Researcher: The target is a ChsH2 C-terminal OB-fold domain-containing protein from Burkholderiales.

Target sequence: MSPVAASPAPLTLSRCADCGRLDGAGRTVCAGCLSFRLEPVEAPGSGRLATWTTIRRAPSQFREDAPYDVAVVDLDAGPRVTGRLAAGGAVPEVGAAVRALACDAPYLLFELLPAAPSDSPDASPR

Starting minibinder: GEEVIMDWPFPDPKDREDIQQGLDYIRDPFLNGGFDPNEEVIIVIFFNKDDKIVIRVILRDLQ

Predicted starting complex, target first:
């Protein structure tokens, strides 16, 4: 049996009971079919960075946290979600692998994983 | 004066879900009184020279 690697924290997503679409948590209606029949479901918090930015001054609820990075993550489970990137990791690049961390805060938290060998020709943003 | 506090590029302007995620992230915390009352929050959406959509947030001091 292989050694256990660090795993992404699970995320609670929203699944539409009518059409099966997965979205991030917190929705009141399905983004695809407008159903109100949404159920929580857990999924692995693994994915890839879709886009990111640095917020240099934050709104009042996070004023003391700035500067920090925010990203849209394309989860392996399917939906896109928004969260923060943990400080101290590698330089963010579009397409970089990320995993969710357990977090008590009212936001999702991801960390960049070490870059894989360069076998993806379009890893850089354009 | 004005200060750019965020520039968020979106590499595929046809990808509505990415752009919607960015707009949703900004709307509530940035627009609902999250900064000093003497500052205006200006949101600009534009295409940059690489044909990416950028959401830019600017704080403008009214004093």
């Amino acid at each position: 049996m292989s050694p256990v690697a660090a795993s992404p924290a699970p995320l609670t997503l929203s699944r539409c009971a009518d059409c099966g679409r997965l979205d991030g948590a917190g929705r009141t209606v399905c983004a695809g079919c407008l159903s109100f029949r949404l159920e929580p479901v857990e999924a692995p918090g693994s994915g890839r960075l879709a886009t990111w930015t640095t917020i240099r001054r934050a709104p009042s609820q996070f004023r003391e946290d700035a500067p920090y990075d925010v990203a849209v993550v394309d989860l392996d489970a399917g939906p896109r979600v928004t969260g923060r990137l943990a400080a101290g990791g590698a330089v963010p690049e579009v397409g970089a692998a990320v995993r969710a961390l357990a977090c008590d805060a009212p936001y999702l938290l991801f960390e960049l994983l070490p870059a894989a060998p360069s076998d993806s020709p379009d890893a850089s943003p354009r | 004066g004005e200060e750019v506090i965020m520039d968020w590029p979106f590499p595929d302007p046809k990808d509505r879900e990415d752009i919607q995620q960015g707009l949703d992230y900004i709307r509530d915390p940035f627009l609902n009184g999250g900064f000093d009352p003497n500052e205006e929050v200006i949101i600009v959406i534009f295409f940059n020279k690489d044909d990416k959509i950028v959401i830019r947030v600017i704080l403008r001091d009214l004093q």

Modeller: All structures and binding effects here are computed, not measured, and may be mistaken.

Researcher: Binder Ile5, in strand 1, pairs backbones with target Arg56 and rests on Arg57. Binder Gln21, in helix 1, contacts target Val72, Arg80 and Val81 and hydrogen-bonds to Arg80 and Thr82. Would ordering I5V+Q21I give me a better binder?

Modeller: No, a far worse one is predicted. The mutant has no reliable pose, so contacts cannot explain why.

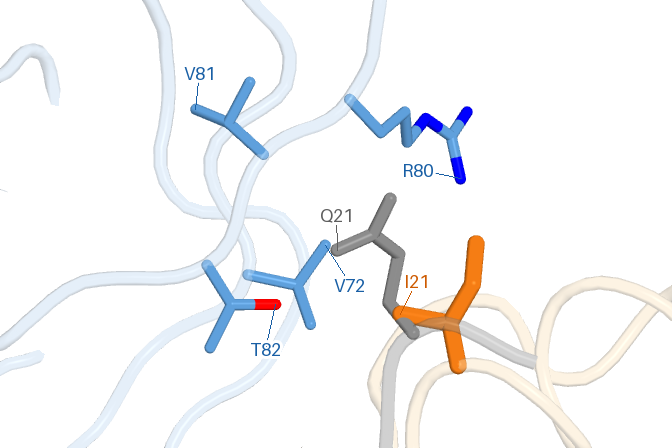
Q21I overlaid on the parent's pose near target Val72, Arg80, Val81 and Thr82, with the old side chain gray, the new orange and the target blue. Only one of the repeated predictions is pictured each time, with dashes for its possible hydrogen bonds; a bond that most other predictions lack is treated as absent in the text.

Researcher: Binder Asp18, in helix 1, salt-bridges to target Arg80. Would D18L hurt binding?

Modeller: Yes, it's predicted to hurt. The placement becomes uncertain. Leucine cannot form that bridge, which may matter in this parent.

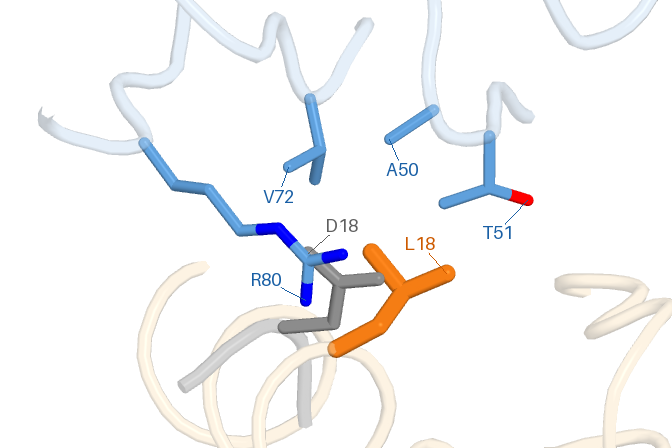
D18L near target Ala50, Thr51, Val72 and Arg80.

Researcher: Binder Pro29, in helix 1, lies against target Pro59, and loop residue Asp36 salt-bridges to target Arg63. With P29N+D36E, would binding get stronger?

Modeller: Yes, it's expected to strengthen, and this becomes the parent. Asn29 only grazes target Pro59, Gln61 and Phe62, and Glu36 hardly reaches Arg63, so the contacts don't explain the gain.

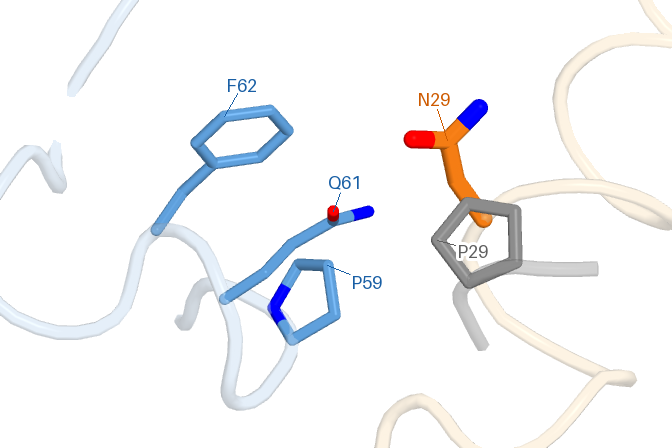
P29N near target Pro59, Gln61 and Phe62.

Researcher: In the binder's loops, Pro11 touches target Val94, Asp15 bridges to Arg80, and Phe35 covers Ala58 and Pro59. Is P11G+D15G+F35I tolerated?

Modeller: No, much predicted affinity is lost, and no dependable pose emerges. Two glycines may loosen the loop, but the three effects can't be separated.

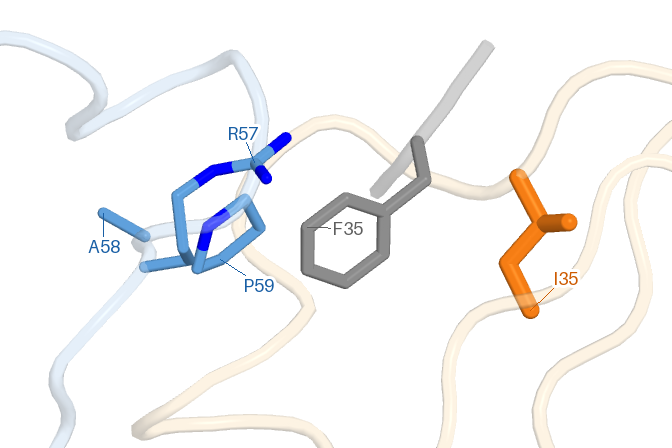
F35I overlaid on the parent's pose near target Arg57, Ala58 and Pro59.

Researcher: Binder Ile5 and Gln21 keep their original contacts. Would I5V+Q21I improve this newer parent?

Modeller: No, it's predicted to be far worse. Val5 retains both contacts, but Ile21 touches only target Arg80, and binder Pro11 and Phe35 lose some packing. Branched isoleucine may lack the reach needed at 21, though that isn't isolated.

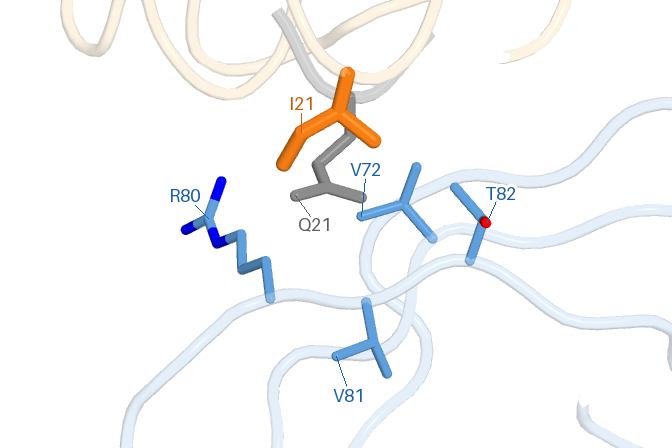
Q21I near target Val72, Arg80, Val81 and Thr82.

Researcher: Binder Trp8, in strand 1, hydrogen-bonds to target Thr51 and nestles against it, Trp52, Thr53, Val70, Ala71 and Val72. Binder Gln21 lies over target Val72 and Arg80 to Thr82, while Glu36 skims Arg63. Would W8Q+Q21W+E36W hurt?

Modeller: Yes, it's predicted to hurt badly, leaving no trustworthy pose. Losing the broad ring at 8 is one plausible cause among three.

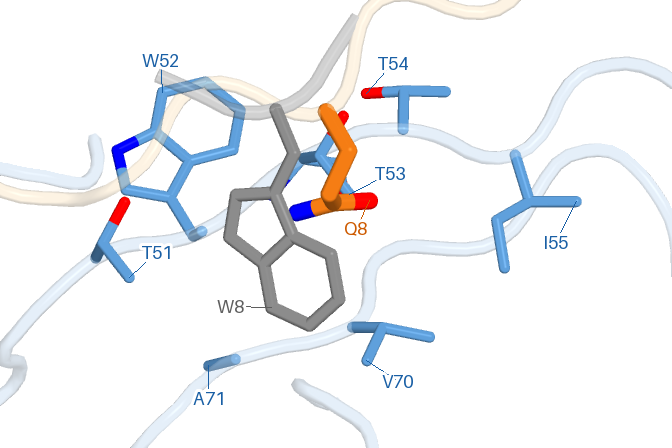
W8Q overlaid on the parent's pose near target Thr51 to Ile55, Val70 and Ala71.

Researcher: Binder Ile5 sits against target Arg57, its backbone bonded to Arg56. Would I5D alone strengthen binding?

Modeller: No, predicted binding weakens sharply, and the pose is uncertain. Despite the nearby arginines, aspartate probably fails because it favors strands poorly and offers little nonpolar surface.

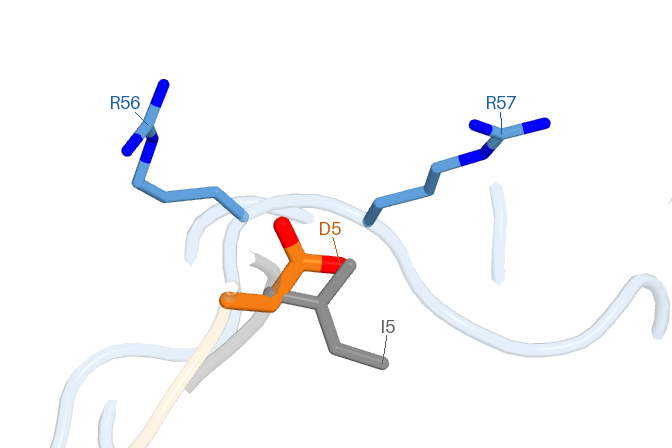
I5D near target Arg56 and Arg57.

Researcher: Binder Pro9, in strand 1, makes a backbone bond to target Thr51. Asp18 bridges to target Arg80, and Gln21 hydrogen-bonds to Arg80 and Thr82. Is P9V+D18A+Q21M tolerated?

Modeller: Yes, and predicted affinity even improves, making this the parent. Val9 keeps the backbone bond, Ala18 scarcely meets Arg80, and Met21 lies across target Val72, Arg80, Val81 and Thr82, though binder Tyr25 leaves Thr82. Valine suits strands and flexible methionine may fit this patch, but neither earns separate credit.

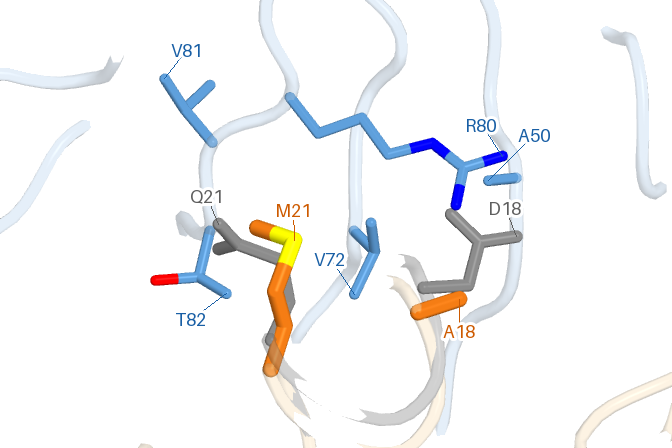
Q21M and D18A near target Ala50, Val72, Arg80, Val81 and Thr82.

Researcher: Binder Trp8 spans target Thr51 to Thr53 and Val70 to Val72, while Leu59, in strand 3, brushes target Arg57. Would ordering W8Y+L59I give me a better binder?

Modeller: No, a far worse one is predicted. Ile59 still brushes Arg57, but Tyr8 loses the Thr51 hydrogen bond and all of Val70 to Val72. The smaller ring is the likelier cause.

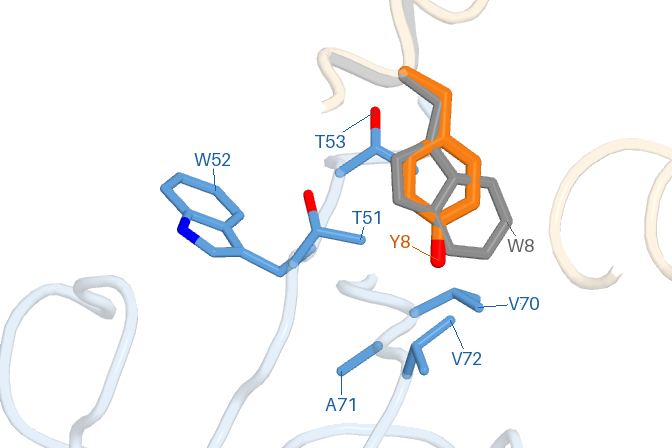
W8Y near target Thr51 to Thr53 and Val70 to Val72.

Researcher: Binder Asp7, in strand 1, and loop residue Gly34 make backbone bonds to target Thr53 and Ser60, respectively. Asp15 bridges to target Arg80. Would D7A+D15E+G34F hurt?

Modeller: Yes, it's predicted to hurt greatly. All three interactions survive, though binder Tyr25 loses target Ile55. The loop may need glycine's flexibility, but the contacts identify no culprit.

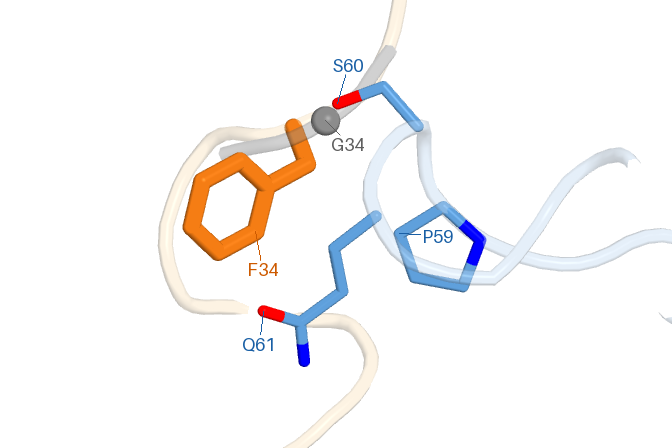
G34F near target Pro59, Ser60 and Gln61.

Researcher: Binder Phe10, in strand 1, rests on target Thr51. With F10I, would binding get stronger?

Modeller: No, it's expected to weaken instead. Ile10 hardly reaches Thr51, and binder Met21 loses target Thr82. A flat ring probably covers this spot better.

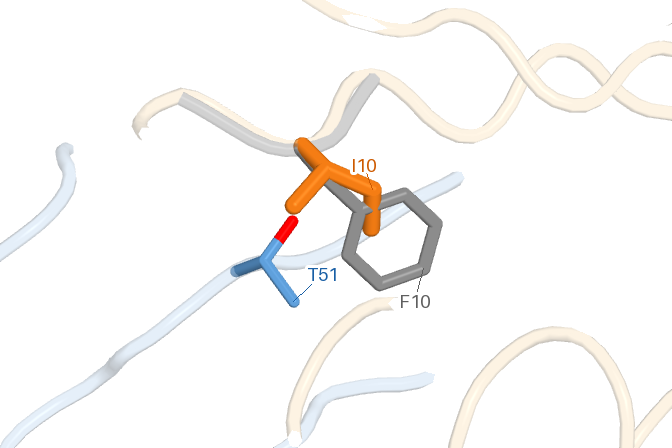
F10I near target Thr51.

Researcher: Binder Met6, in strand 1, contacts target Thr53 and Ile55. Is M6E tolerated?

Modeller: No, predicted affinity falls steeply. Glu6 keeps only Ile55, binder Trp8 loses its hydrogen bond, and Met21 and Phe35 lose some packing. A charge on this uncharged surface probably unsettles the wider interface.

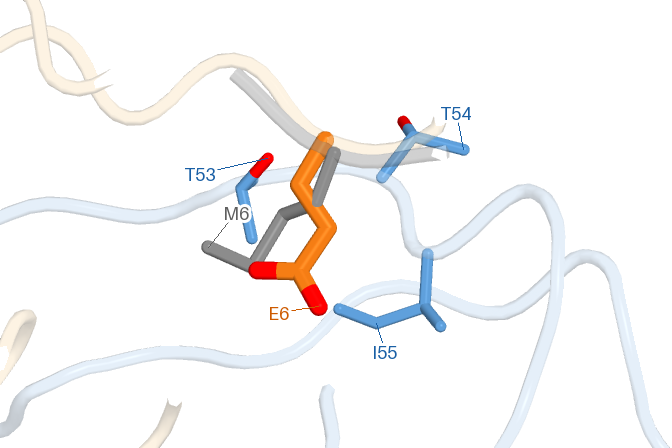
M6E near target Thr53, Thr54 and Ile55.

Researcher: Binder Asn48, in strand 2, has no lasting target contact. Would ordering N48D give me a better binder?

Modeller: No, an equivalent one is predicted, so the parent stays. Asp48 makes no lasting contact either, presumably why the charge matters little.

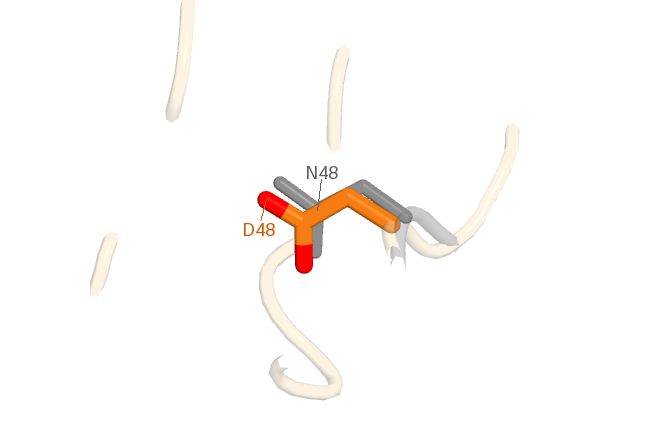
N48D, with no target residue close enough to draw.

Researcher: Binder Asp7 bonds to target Thr53 through its backbone, and Ala18 just grazes target Arg80. Would D7N+A18D hurt?

Modeller: Yes, it's predicted to hurt badly. Asn7 keeps the bond and Asp18 restores the Arg80 bridge, while binder Tyr25 loses target Ile55. Either substitution could be responsible, but regaining a salt bridge guarantees nothing.

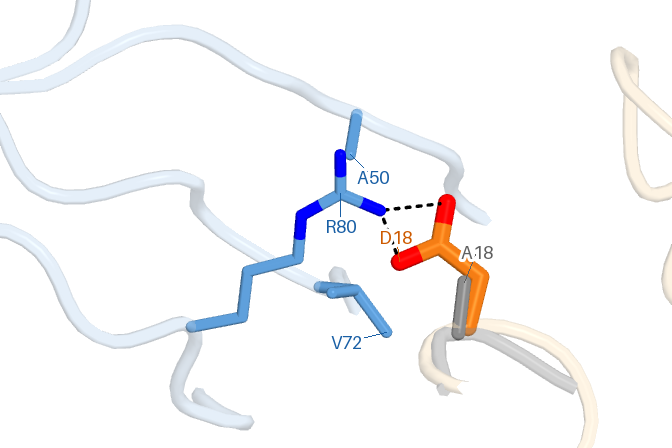
A18D near target Ala50, Val72 and Arg80.

Researcher: Binder Glu36 now has no steady target partner. With E36D, would binding get stronger?

Modeller: No, predicted binding stays about the same, and Glu36 is kept. Asp36 finds no steady partner either. This hints that P29N drove the earlier gain, although the background has changed.

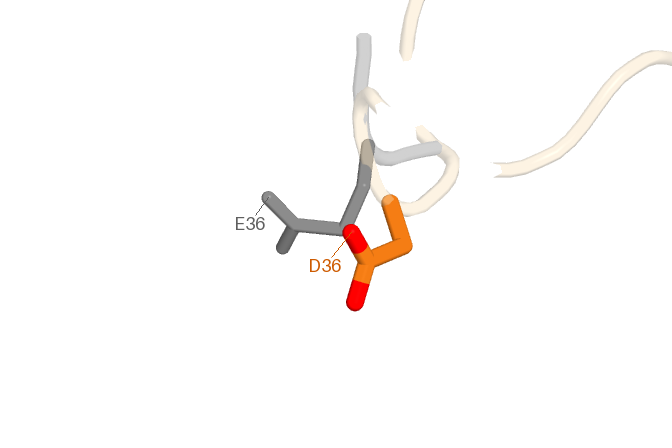
E36D, with no target residue close enough to draw.

Researcher: Binder Ala18 makes only slight contact with target Arg80. Is A18L tolerated?

Modeller: Yes, and predicted affinity improves, giving a new parent. Leu18 fills the space among target Ala50, Thr51, Val72 and Arg80, while binder Tyr25 replaces Met21 against Thr82. Leucine fared worse in the starting design, so its benefit probably depends on the intervening substitutions, perhaps Met21 one helical turn away.

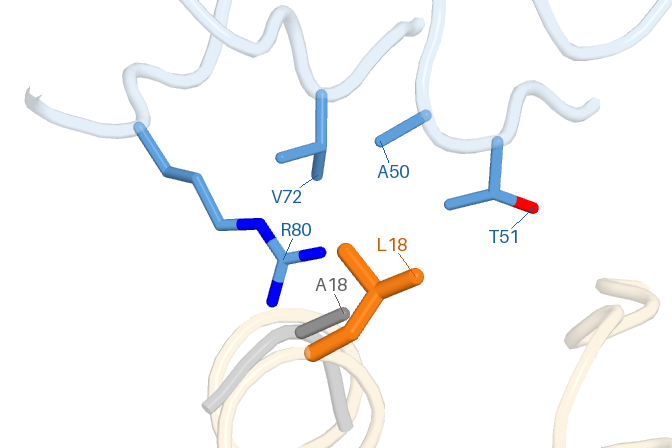
A18L near target Ala50, Thr51, Val72 and Arg80.

Researcher: In binder strand 1, Val4 skims target Arg56, and Ile5 holds Arg56 and Arg57. Leu18 occupies the target's Ala50, Thr51, Val72 and Arg80 patch. Would ordering V4I+I5A+L18D give me a better binder?

Modeller: No, a far worse one is predicted. Ile4 and Ala5 keep those contacts. Asp18 bridges to Arg80 in place of binder Glu17 but abandons the other three residues. That lost packing probably contributes, despite small gains elsewhere, and alanine may also weaken the strand.

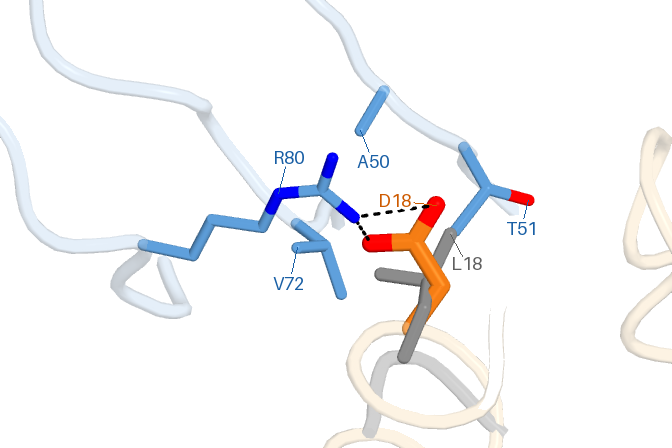
L18D near target Ala50, Thr51, Val72 and Arg80.

Researcher: Binder Leu18 still contacts those four target residues. Would L18T hurt?

Modeller: Yes, it's predicted to hurt. Thr18 touches Val72 and hydrogen-bonds to Arg80 but misses Ala50 and Thr51, and binder Glu17 loses its Arg80 bridge. One polar bond apparently can't replace leucine's bulk in this parent.

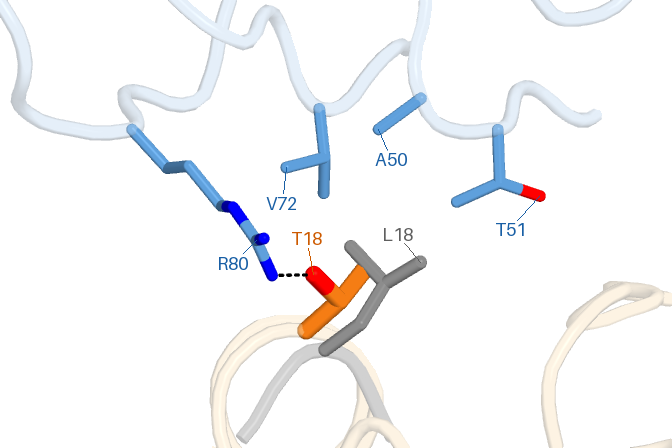
L18T near target Ala50, Thr51, Val72 and Arg80.

Researcher: Which design is best overall?

Modeller: The one carrying P9V+D18L+Q21M+P29N+D36E, predicted to bind far better than the start, with a confidently modelled interface.

Final sequence: GEEVIMDWVFPDPKDRELIQMGLDYIRDNFLNGGFEPNEEVIIVIFFNKDDKIVIRVILRDLQ

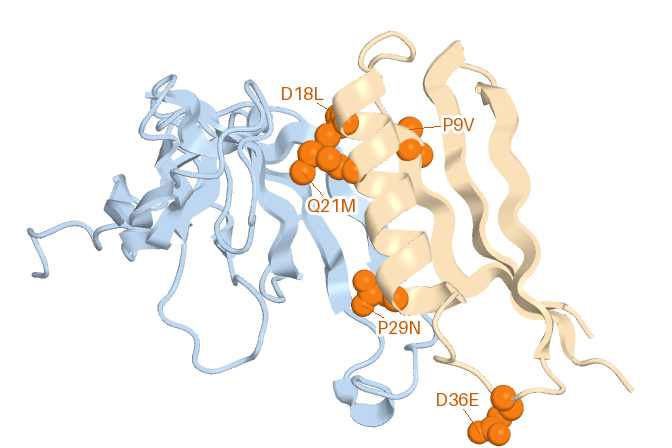
The final complex, with the target pale blue, the binder pale orange and the side chains that differ from the start as orange spheres.

Researcher: What does this target want from a binder?

Modeller: The predictions favor a strand whose backbone bonds to target Thr51, Thr53 and Arg56 through binder positions 9, 7 and 5. It carries nonpolar Ile5 and Met6, a large Trp8 reaching target Val70 and Val72, and aromatic Phe10. On the helix, they favor Leu18 together with Met21 over target Val72 and Arg80, with Tyr25 on Ile55, Val70 and Thr82.

Binder Phe30 and Phe35 cover target Pro59, and Gly34 bonds to Ser60. Acidic Glu3 and Glu39 meet target Arg57, while Asp15 and Glu17 meet Arg80, though none of these is tested alone. Positions 36 and 48 accept conservative substitutions.

The predictions argue against acids at 5 or 6, smaller side chains at 8 or 10, and trading Leu18's packing for a polar bond once Met21 is present.